Target, bacterial 6,7-dimethyl-8-ribityllumazine synthase: MILIVAAQFDKSGNDVIEGLIASAIIVLESHKMSYKLVRVPGAVEIPIAVQRCVYADPKIDAVIALGCVIKGESDHYELVTQSVTQGLTALALKLDLPVVQGVLACHNAGQATDRISLGDEFAQTALALLETLPPRTR

Starting binder, a 118-residue nanobody: QVQLQESGGGLVQAGGSLRLSCAASGTISMQLYVGWYRQAPGKERELVAGITEENRIIYADSVKSRFTISRDNAKNTVYLQMNSLKPEDTAVYYCAAVDPKKNLTLYWGQGTQVTVSS

The predicted pose of the binder on its target:
Amino acid sequence: MILIVAAQFDKSGNDVIEGLIASAIIVLESHKMSYKLVRVPGAVEIPIAVQRCVYADPKIDAVIALGCVIKGESDHYELVTQSVTQGLTALALKLDLPVVQGVLACHNAGQATDRISLGDEFAQTALALLETLPPRTR
Amino acid sequence: QVQLQESGGGLVQAGGSLRLSCAASGTISMQLYVGWYRQAPGKERELVAGITEENRIIYADSVKSRFTISRDNAKNTVYLQMNSLKPEDTAVYYCAAVDPKKNLTLYWGQGTQVTVSS
Repeated sequence: MILIVAAQFDKSGNDVIEGLIASAIIVLESHKMSYKLVRVPGAVEIPIAVQRCVYADPKIDAVIALGCVIKGESDHYELVTQSVTQGLTALALKLDLPVVQGVLACHNAGQATDRISLGDEFAQTALALLETLPPRTR
Repeated sequence: QVQLQESGGGLVQAGGSLRLSCAASGTISMQLYVGWYRQAPGKERELVAGITEENRIIYADSVKSRFTISRDNAKNTVYLQMNSLKPEDTAVYYCAAVDPKKNLTLYWGQGTQVTVSS
């Protein structure tokens, strides 16, 4: 089973995140892969949600993290993208479990819009890792 | 309950055009994420074009500038206009719709065959 953890932004990128979810689900369903969706308020909350869900459900074999962070006038963009990337990398190794990092880091809304279909590629990556890597020893 | 129906497939010569339609039965609005996918014999199903709830449009590189996706809310239908067709476009074409903000219900059509002869 694949866990999808998706951040929700009401102010910007909302349509992008929903498109990432939709395009990923379509791929997983077409490969008859079971999945579960968990929503969190922001990208910063993704790592803790991944940890809690994986601890609670031993059927989770891989994670897809979905989000969209658009650069503003502040340094909040760099802080959020670094925090999420580092947290997810650490969790993947700690949990011995593939975590596909589908949190888009964009300079503007146009870049985010152009990348909505990447949810397809993120789902394909998760499926490929499950096929290629040896079974988890746990 | 809700089913998607594709129509407009068929046999066409290279350079020709077809228009595919995807309509929902029942009361479900097509104001959703809608994607056109295709599967050629022996190949994986691939995204061709997508349209979001807010009408943001995405194309696969292989069909960019040749295909056009659109939505007509009055007819509750999503279209794929396919121009300058090539033999490589030969596939079964499927539409899929997802409401990611609600129950994440995924709807698939049964597929329509598109065959492009040289």

The site centred on a target helix, where Asp15, Glu18 and Glu29 flanked a largely nonpolar face of Gly19, Ile21, Ala22, Ile25 and Ile26. Beside it lay a strand carrying Leu37 and Arg39, and the stretch from Thr113 to Asp120. The nanobody's CDR1, CDR3 and framework covered the helix, while CDR2 faced the target's Asp15 and Ile116. Numbering is sequential along each chain, with no antibody scheme applied.

All structures and binding changes here were computed, not measured. Each round was compared with the best design up to then, called the working design.

## Round 1: Tyr33Ala + Glu54Asp

The Tyr33Ala + Glu54Asp variant was predicted to bind less strongly and was dropped. In CDR1, Tyr33 had rested on the target's Gly19, Ala22 and Ile26, while CDR2's Glu54 lay against the like-charged target Asp15. The variant could not be placed reliably. Alanine removed a broad ring and aspartate kept the negative charge, but their effects could not be separated.

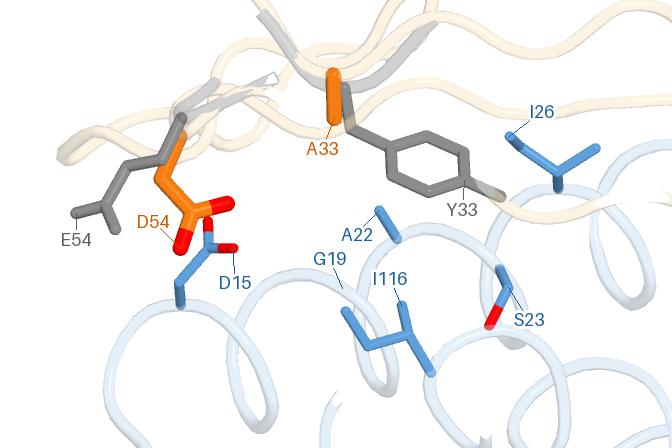
Tyr33Ala + Glu54Asp laid onto the earlier pose near target Asp15, Ala22 and Ile26, with old side chains gray, new ones orange and target residues blue. The close-ups each come from a single predicted structure, whose polar contacts are dashed; the discussion ignores those that don't recur across predictions.

## Round 2: Ile58Leu + Val98Trp

With Ile58Leu + Val98Trp, predicted binding suffered, and neither was kept. CDR2's Ile58 had touched the target's Ile116, and CDR3's Val98 had sat against the target's Ala22 and Ile26. No dependable pose emerged. Tryptophan may have been too bulky for that spot, though the reshaped side chain at 58 could also have mattered.

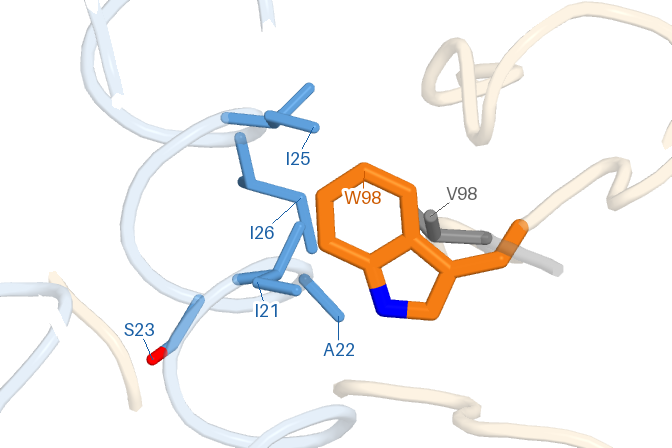
Val98Trp laid onto the earlier pose, beside target Ala22, Ile25 and Ile26.

## Round 3: Glu53Lys + Arg56Asn

The CDR2 pair Glu53Lys + Arg56Asn was classed as affinity-reducing in the prediction and was set aside. Glu53 had been near the target's Asp15. Arg56 had formed a salt bridge with that aspartate, hydrogen-bonded to target Thr113 and touched target Ile116. Losing the bridge may have hurt, but the variant's pose was too uncertain to tell.

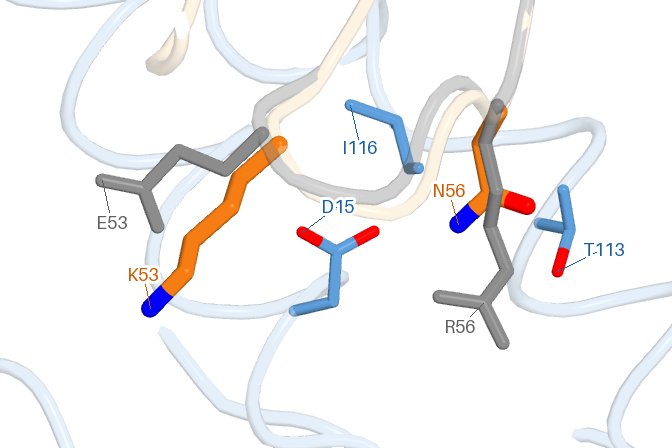
Glu53Lys + Arg56Asn laid onto the earlier pose, with target Asp15, Thr113 and Ile116.

## Round 4: Pro100Leu

The computed effect of Pro100Leu was neutral, so the starting design stayed. Like the proline, this CDR3 leucine lay against the target's Glu18 and Ile21, with a backbone hydrogen bond to target Arg39. It also reached target Ala22, but the binder's Thr52 lost its packing on target Asp15, perhaps offsetting the gain.

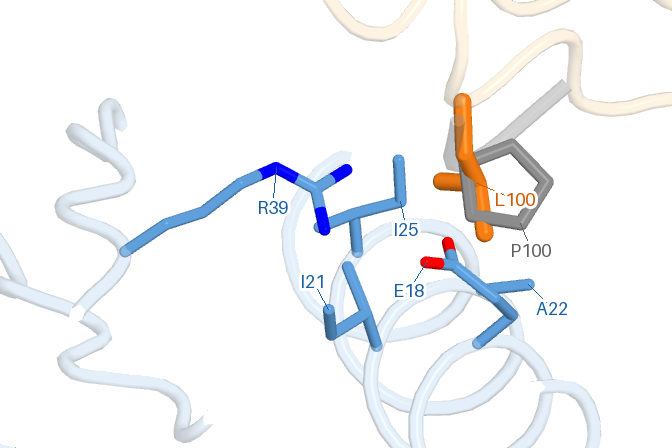
Pro100Leu beside target Glu18, Ile21, Ala22 and Arg39.

## Round 5: Leu104Pro

The Leu104Pro variant was predicted to bind more strongly and became the working design. Both leucine and proline at this CDR3 position contacted the target's Ile25 and Leu37, and the binder's Lys101 gained a backbone hydrogen bond to target Arg39. Proline restricts the backbone, so it may have steadied the loop while preserving the nonpolar contact.

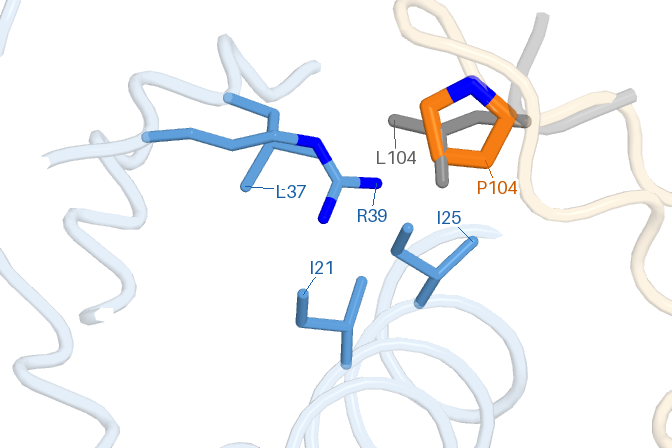
Leu104Pro with target Ile25, Leu37 and Arg39.

## Round 6: Ile58Asp + Pro100Leu

With Ile58Asp + Pro100Leu, predicted binding improved greatly, and both were carried forward. Ile58 had simply leaned on the target's Ile116. Asp58 kept that contact and added hydrogen bonds to the backbone of target Ile116 and Ser117, and to the serine itself. A short carboxylate is well suited to accepting such bonds from a loop.

In this background, Pro100 had only grazed the target, whereas Leu100 packed against target Glu18 and Ile21 and made a backbone hydrogen bond to target Arg39. The binder's Tyr33 gained a hydrogen bond to target Ser117, while its Thr52 and Lys101 lost theirs. Round 4 hinted that the aspartate mattered more, but it was never tested alone.

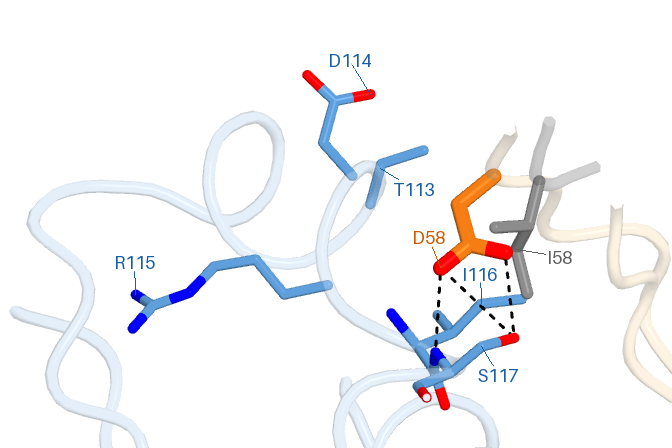
Ile58Asp beside the target stretch from Thr113 to Ser117.

## Round 7: Thr52Val

Thr52Val was rated affinity-neutral by the prediction and was not adopted. Valine resembles threonine in shape, and it made the same contacts from CDR2 with the target's Asp15 and Ile116. The hydroxyl appeared dispensable in this design.

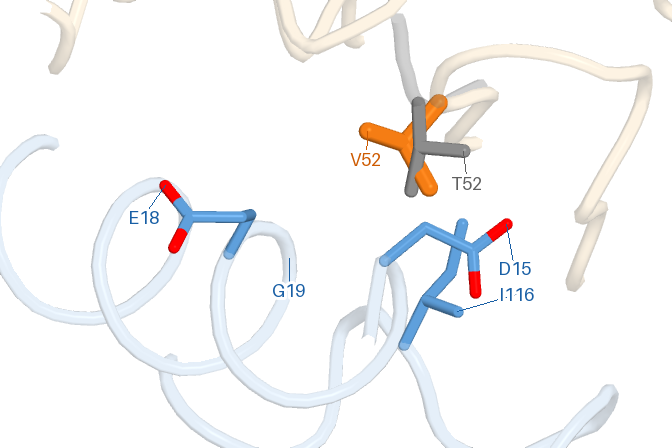
Thr52Val with target Asp15, Gly19 and Ile116.

## Round 8: Glu54His + Ala96Tyr

The modelled effect of Glu54His + Ala96Tyr was strongly negative, and the pair was discarded. His54 exchanged the like-charge contact with target Asp15 for a hydrogen bond, which seemed favorable. In CDR3, Tyr96 touched target Ile26 as alanine had, but the binder's Tyr33 lost that isoleucine, and its Asp58 and Pro104 lost packing on target Ser117 and Ile25, respectively. Crowding by the new tyrosine was a plausible but unproven cause.

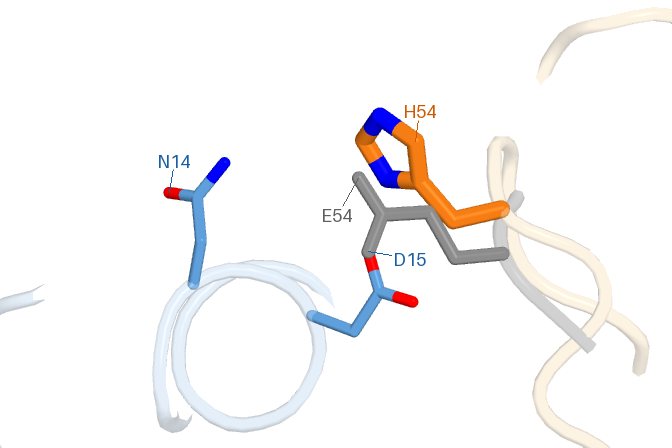
Glu54His beside target Asn14 and Asp15.

## Round 9: Glu54Tyr

The Glu54Tyr variant was expected to bind about as strongly, so the glutamate stayed. Tyrosine removed the like charge, still touched the target's Asp15 and added a backbone hydrogen bond to it. The binder's Thr52 also bonded to that aspartate again. The contacts looked better and did not explain the flat result.

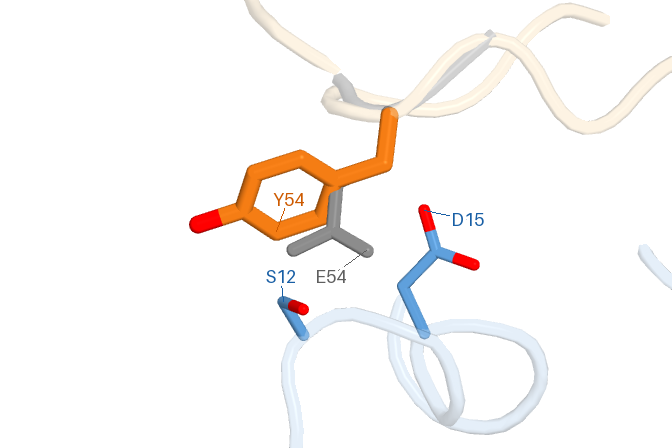
Glu54Tyr beside target Ser12 and Asp15.

## Round 10: Glu53Lys + Leu106Val

With Glu53Lys + Leu106Val, computed binding improved, and both entered the working design. Glu53 had by now no steady target contact, and Lys53 only brushed target Asp15. In CDR3, Val106 kept leucine's contact with target Glu29 but gave up target Ile26. The binder's Thr52 regained its hydrogen bond to target Asp15. A positive charge near this acidic surface may have helped, though neither replacement was isolated.

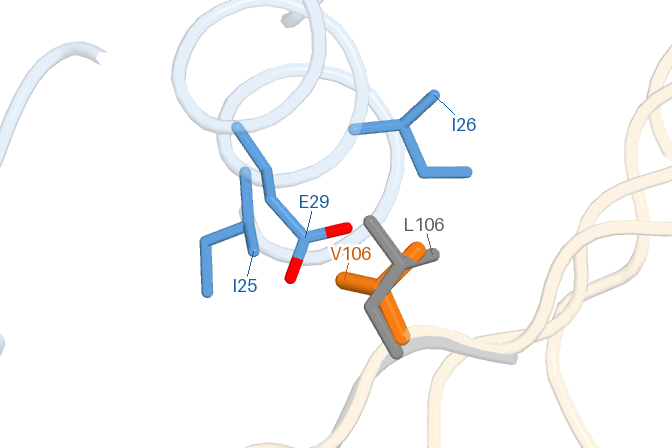
Leu106Val with target Ile25, Ile26 and Glu29.

## Round 11: Ile57Leu

The prediction for Ile57Leu was affinity-neutral, and the working design stood. Either side chain at this CDR2 position scarcely reached the target's Thr113 and Ile116. The binder's Leu100 picked up target Ala22, with no evident benefit.

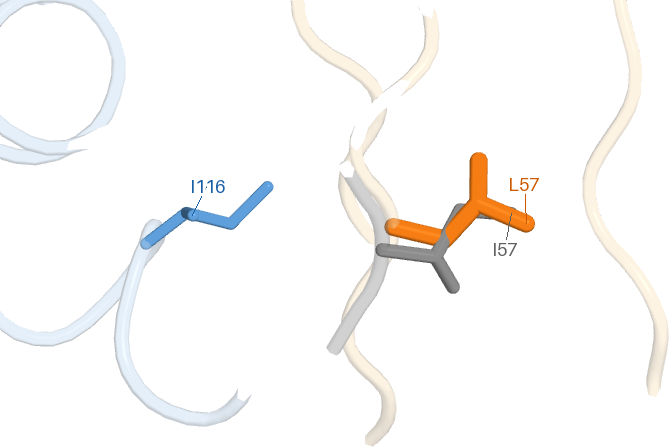
Ile57Leu near target Ile116.

## Round 12: Ile51Val

The predicted effect of Ile51Val was neutral, and it was not retained. Both residues made only glancing contact from CDR2 with the target's Ile116, so removing a carbon presumably changed little at the interface.

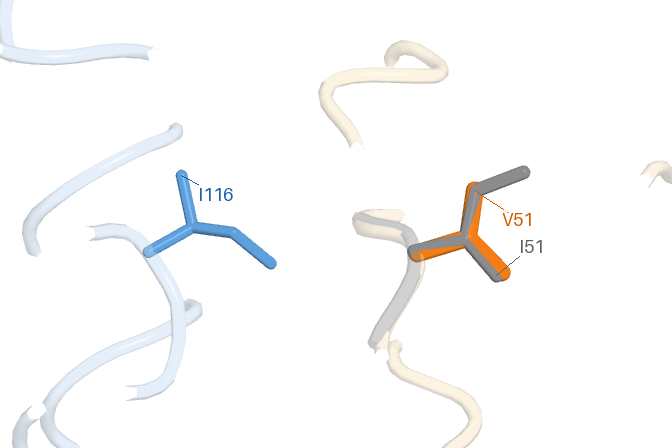
Ile51Val near target Ile116.

## Round 13: Val106Asp

The Val106Asp variant was predicted to bind far less strongly and was rejected. Valine had rested against the target's Glu29, and the variant yielded no trustworthy pose. Aspartate would have put a negative charge beside that glutamate and the nonpolar helix face. Repulsion and the cost of shedding water were likely penalties, which leucine and valine both avoided.

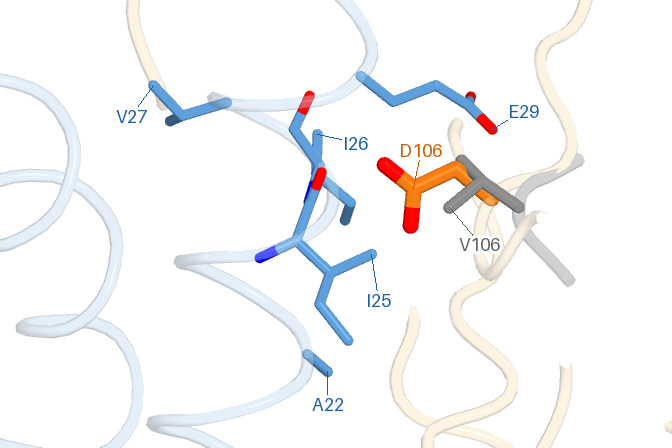
Val106Asp laid onto the earlier pose, near target Ile25, Ile26 and Glu29.

## Round 14: Tyr33Ile + Leu100Gly

With Tyr33Ile + Leu100Gly, modelled binding suffered, so both were dropped. Tyr33 had spanned the target's Gly19, Ala22, Ser23 and Ile26 and hydrogen-bonded to target Ser117, whereas isoleucine reached only target Glu18 and Ala22. Gly100 gave up leucine's packing on target Glu18 and Ile21, and the binder's Asp58 lost its bond to the target Ile116 backbone. Either smaller side chain could have contributed by leaving the helix less covered.

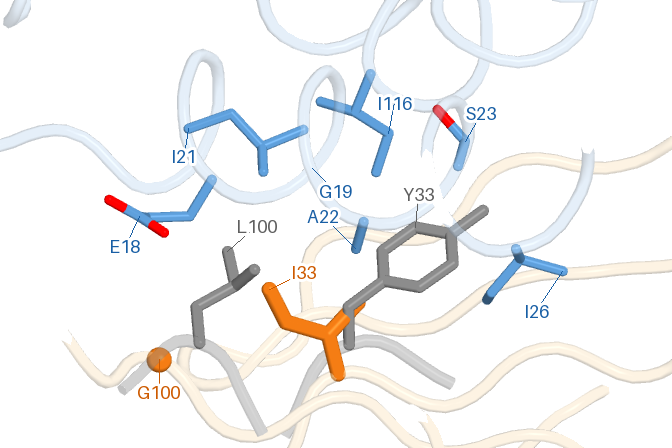
Tyr33Ile + Leu100Gly with target Glu18, Gly19, Ile21, Ala22 and Ile26.

## Round 15: Thr52Gln + Asp58Arg

Thr52Gln + Asp58Arg came out as strongly affinity-reducing in the prediction and was abandoned. Gln52 left the target's Asp15 and Ile116 for its Gly19 and Leu118. Arg58 formed salt bridges with target Asp120 and Glu121, but the aspartate's hydrogen bonds to the target loop were gone, as was the bond from the binder's Tyr33 to target Ser117. The new charge pairs apparently could not make up for the lost fit.

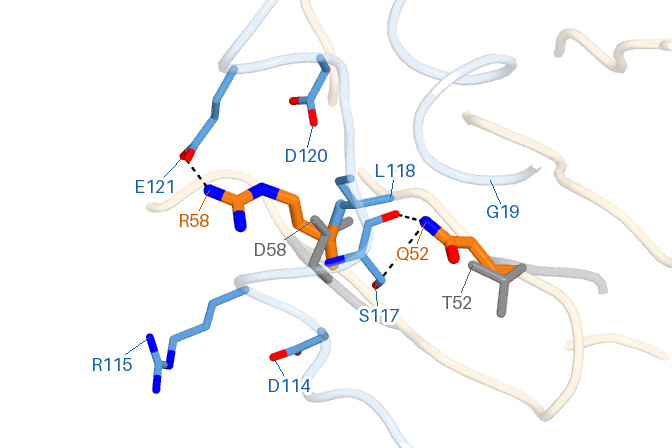
Thr52Gln + Asp58Arg with the old binder laid onto the new pose, near target Gly19, Leu118, Asp120 and Glu121.

## Round 16: Thr52Lys

The computed effect of Thr52Lys was strongly negative, and threonine stayed. The pose shifted, with lysine leaving the target's Asp15 and Ile116 to touch its Ser117 and form a salt bridge with its Asp120. The binder's Tyr33 lost target Gly19, Ser23 and Ser117. Alongside the valine and glutamine variants, this suggested that position 52 had room only for a compact side chain.

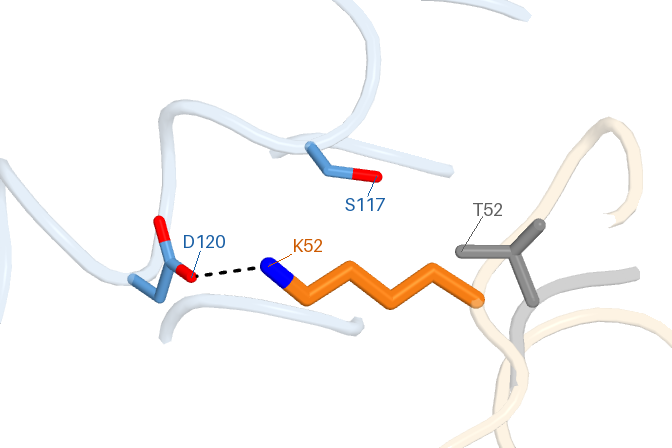
Thr52Lys with the old binder laid onto the new pose, near target Ser117 and Asp120.

## Round 17: Arg56Asn

The Arg56Asn variant was predicted to bind more strongly and became the working design. Arginine had made a salt bridge with target Asp15, hydrogen-bonded to target Ser12 and Thr113, and touched target Val16 and Ile116. Asparagine merely hydrogen-bonded to target Asp15 and rested on target Thr113, while the binder's Leu100 gained target Ala22. These sparser contacts did not explain the improvement. The same replacement had been in the unfavorable pair of round 3, so its value may have depended on the surrounding sequence.

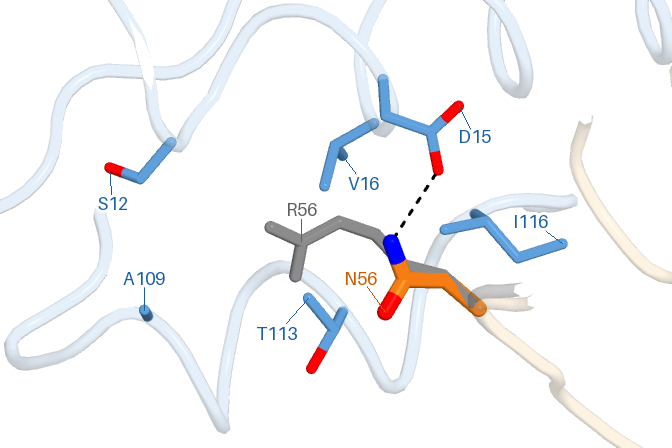
Arg56Asn with target Ser12, Asp15, Thr113 and Ile116.

## The final design

The best design overall carried Glu53Lys + Arg56Asn + Ile58Asp + Pro100Leu + Leu104Pro + Leu106Val. It was predicted to bind far more strongly than the start, with a confidently modelled interface.

Final sequence: QVQLQESGGGLVQAGGSLRLSCAASGTISMQLYVGWYRQAPGKERELVAGITKENNIDYADSVKSRFTISRDNAKNTVYLQMNSLKPEDTAVYYCAAVDLKKNPTVYWGQGTQVTVSS

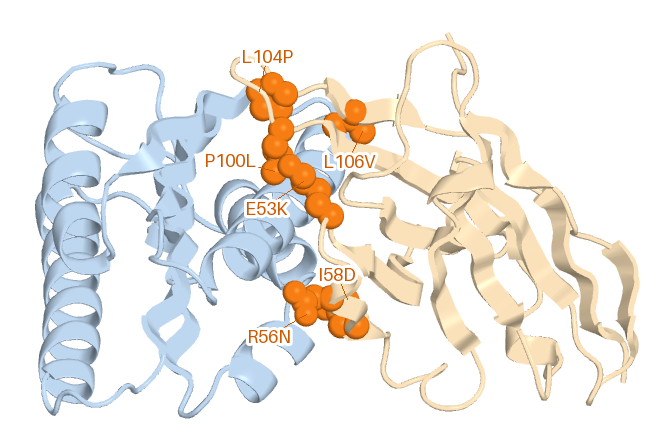
The final complex, with the target pale blue, the binder pale orange and side chains that differ from the start as orange spheres.

## What this target wanted

The predictions favored nonpolar cover over the target helix. The binder's Tyr37, Ala96, Val98 and Trp108 gathered around target Ile26, while Leu100, Pro104 and Val106 met target Ile21, Ile25 and Glu29, respectively. The binder's Tyr33 linked this face to target Ser117.

In CDR2, they favored short side chains: aspartate at 58 to hydrogen-bond with the target's Ile116 and Ser117, threonine or valine at 52, and, in the final background, asparagine at 56 facing target Asp15. Binder positions 51, 54 and 57 tolerated the single replacements tried but gained nothing.

The clearest things to avoid in the binder were a negative charge at 106 and a long side chain at 52. Paired replacements also cautioned against bulk at 96 or 98, smaller residues at 33, glycine at 100 and arginine at 58. Salt bridges to the target's Asp120 or Glu121 brought no predicted advantage when they came at the expense of the close fit on its helix and loop.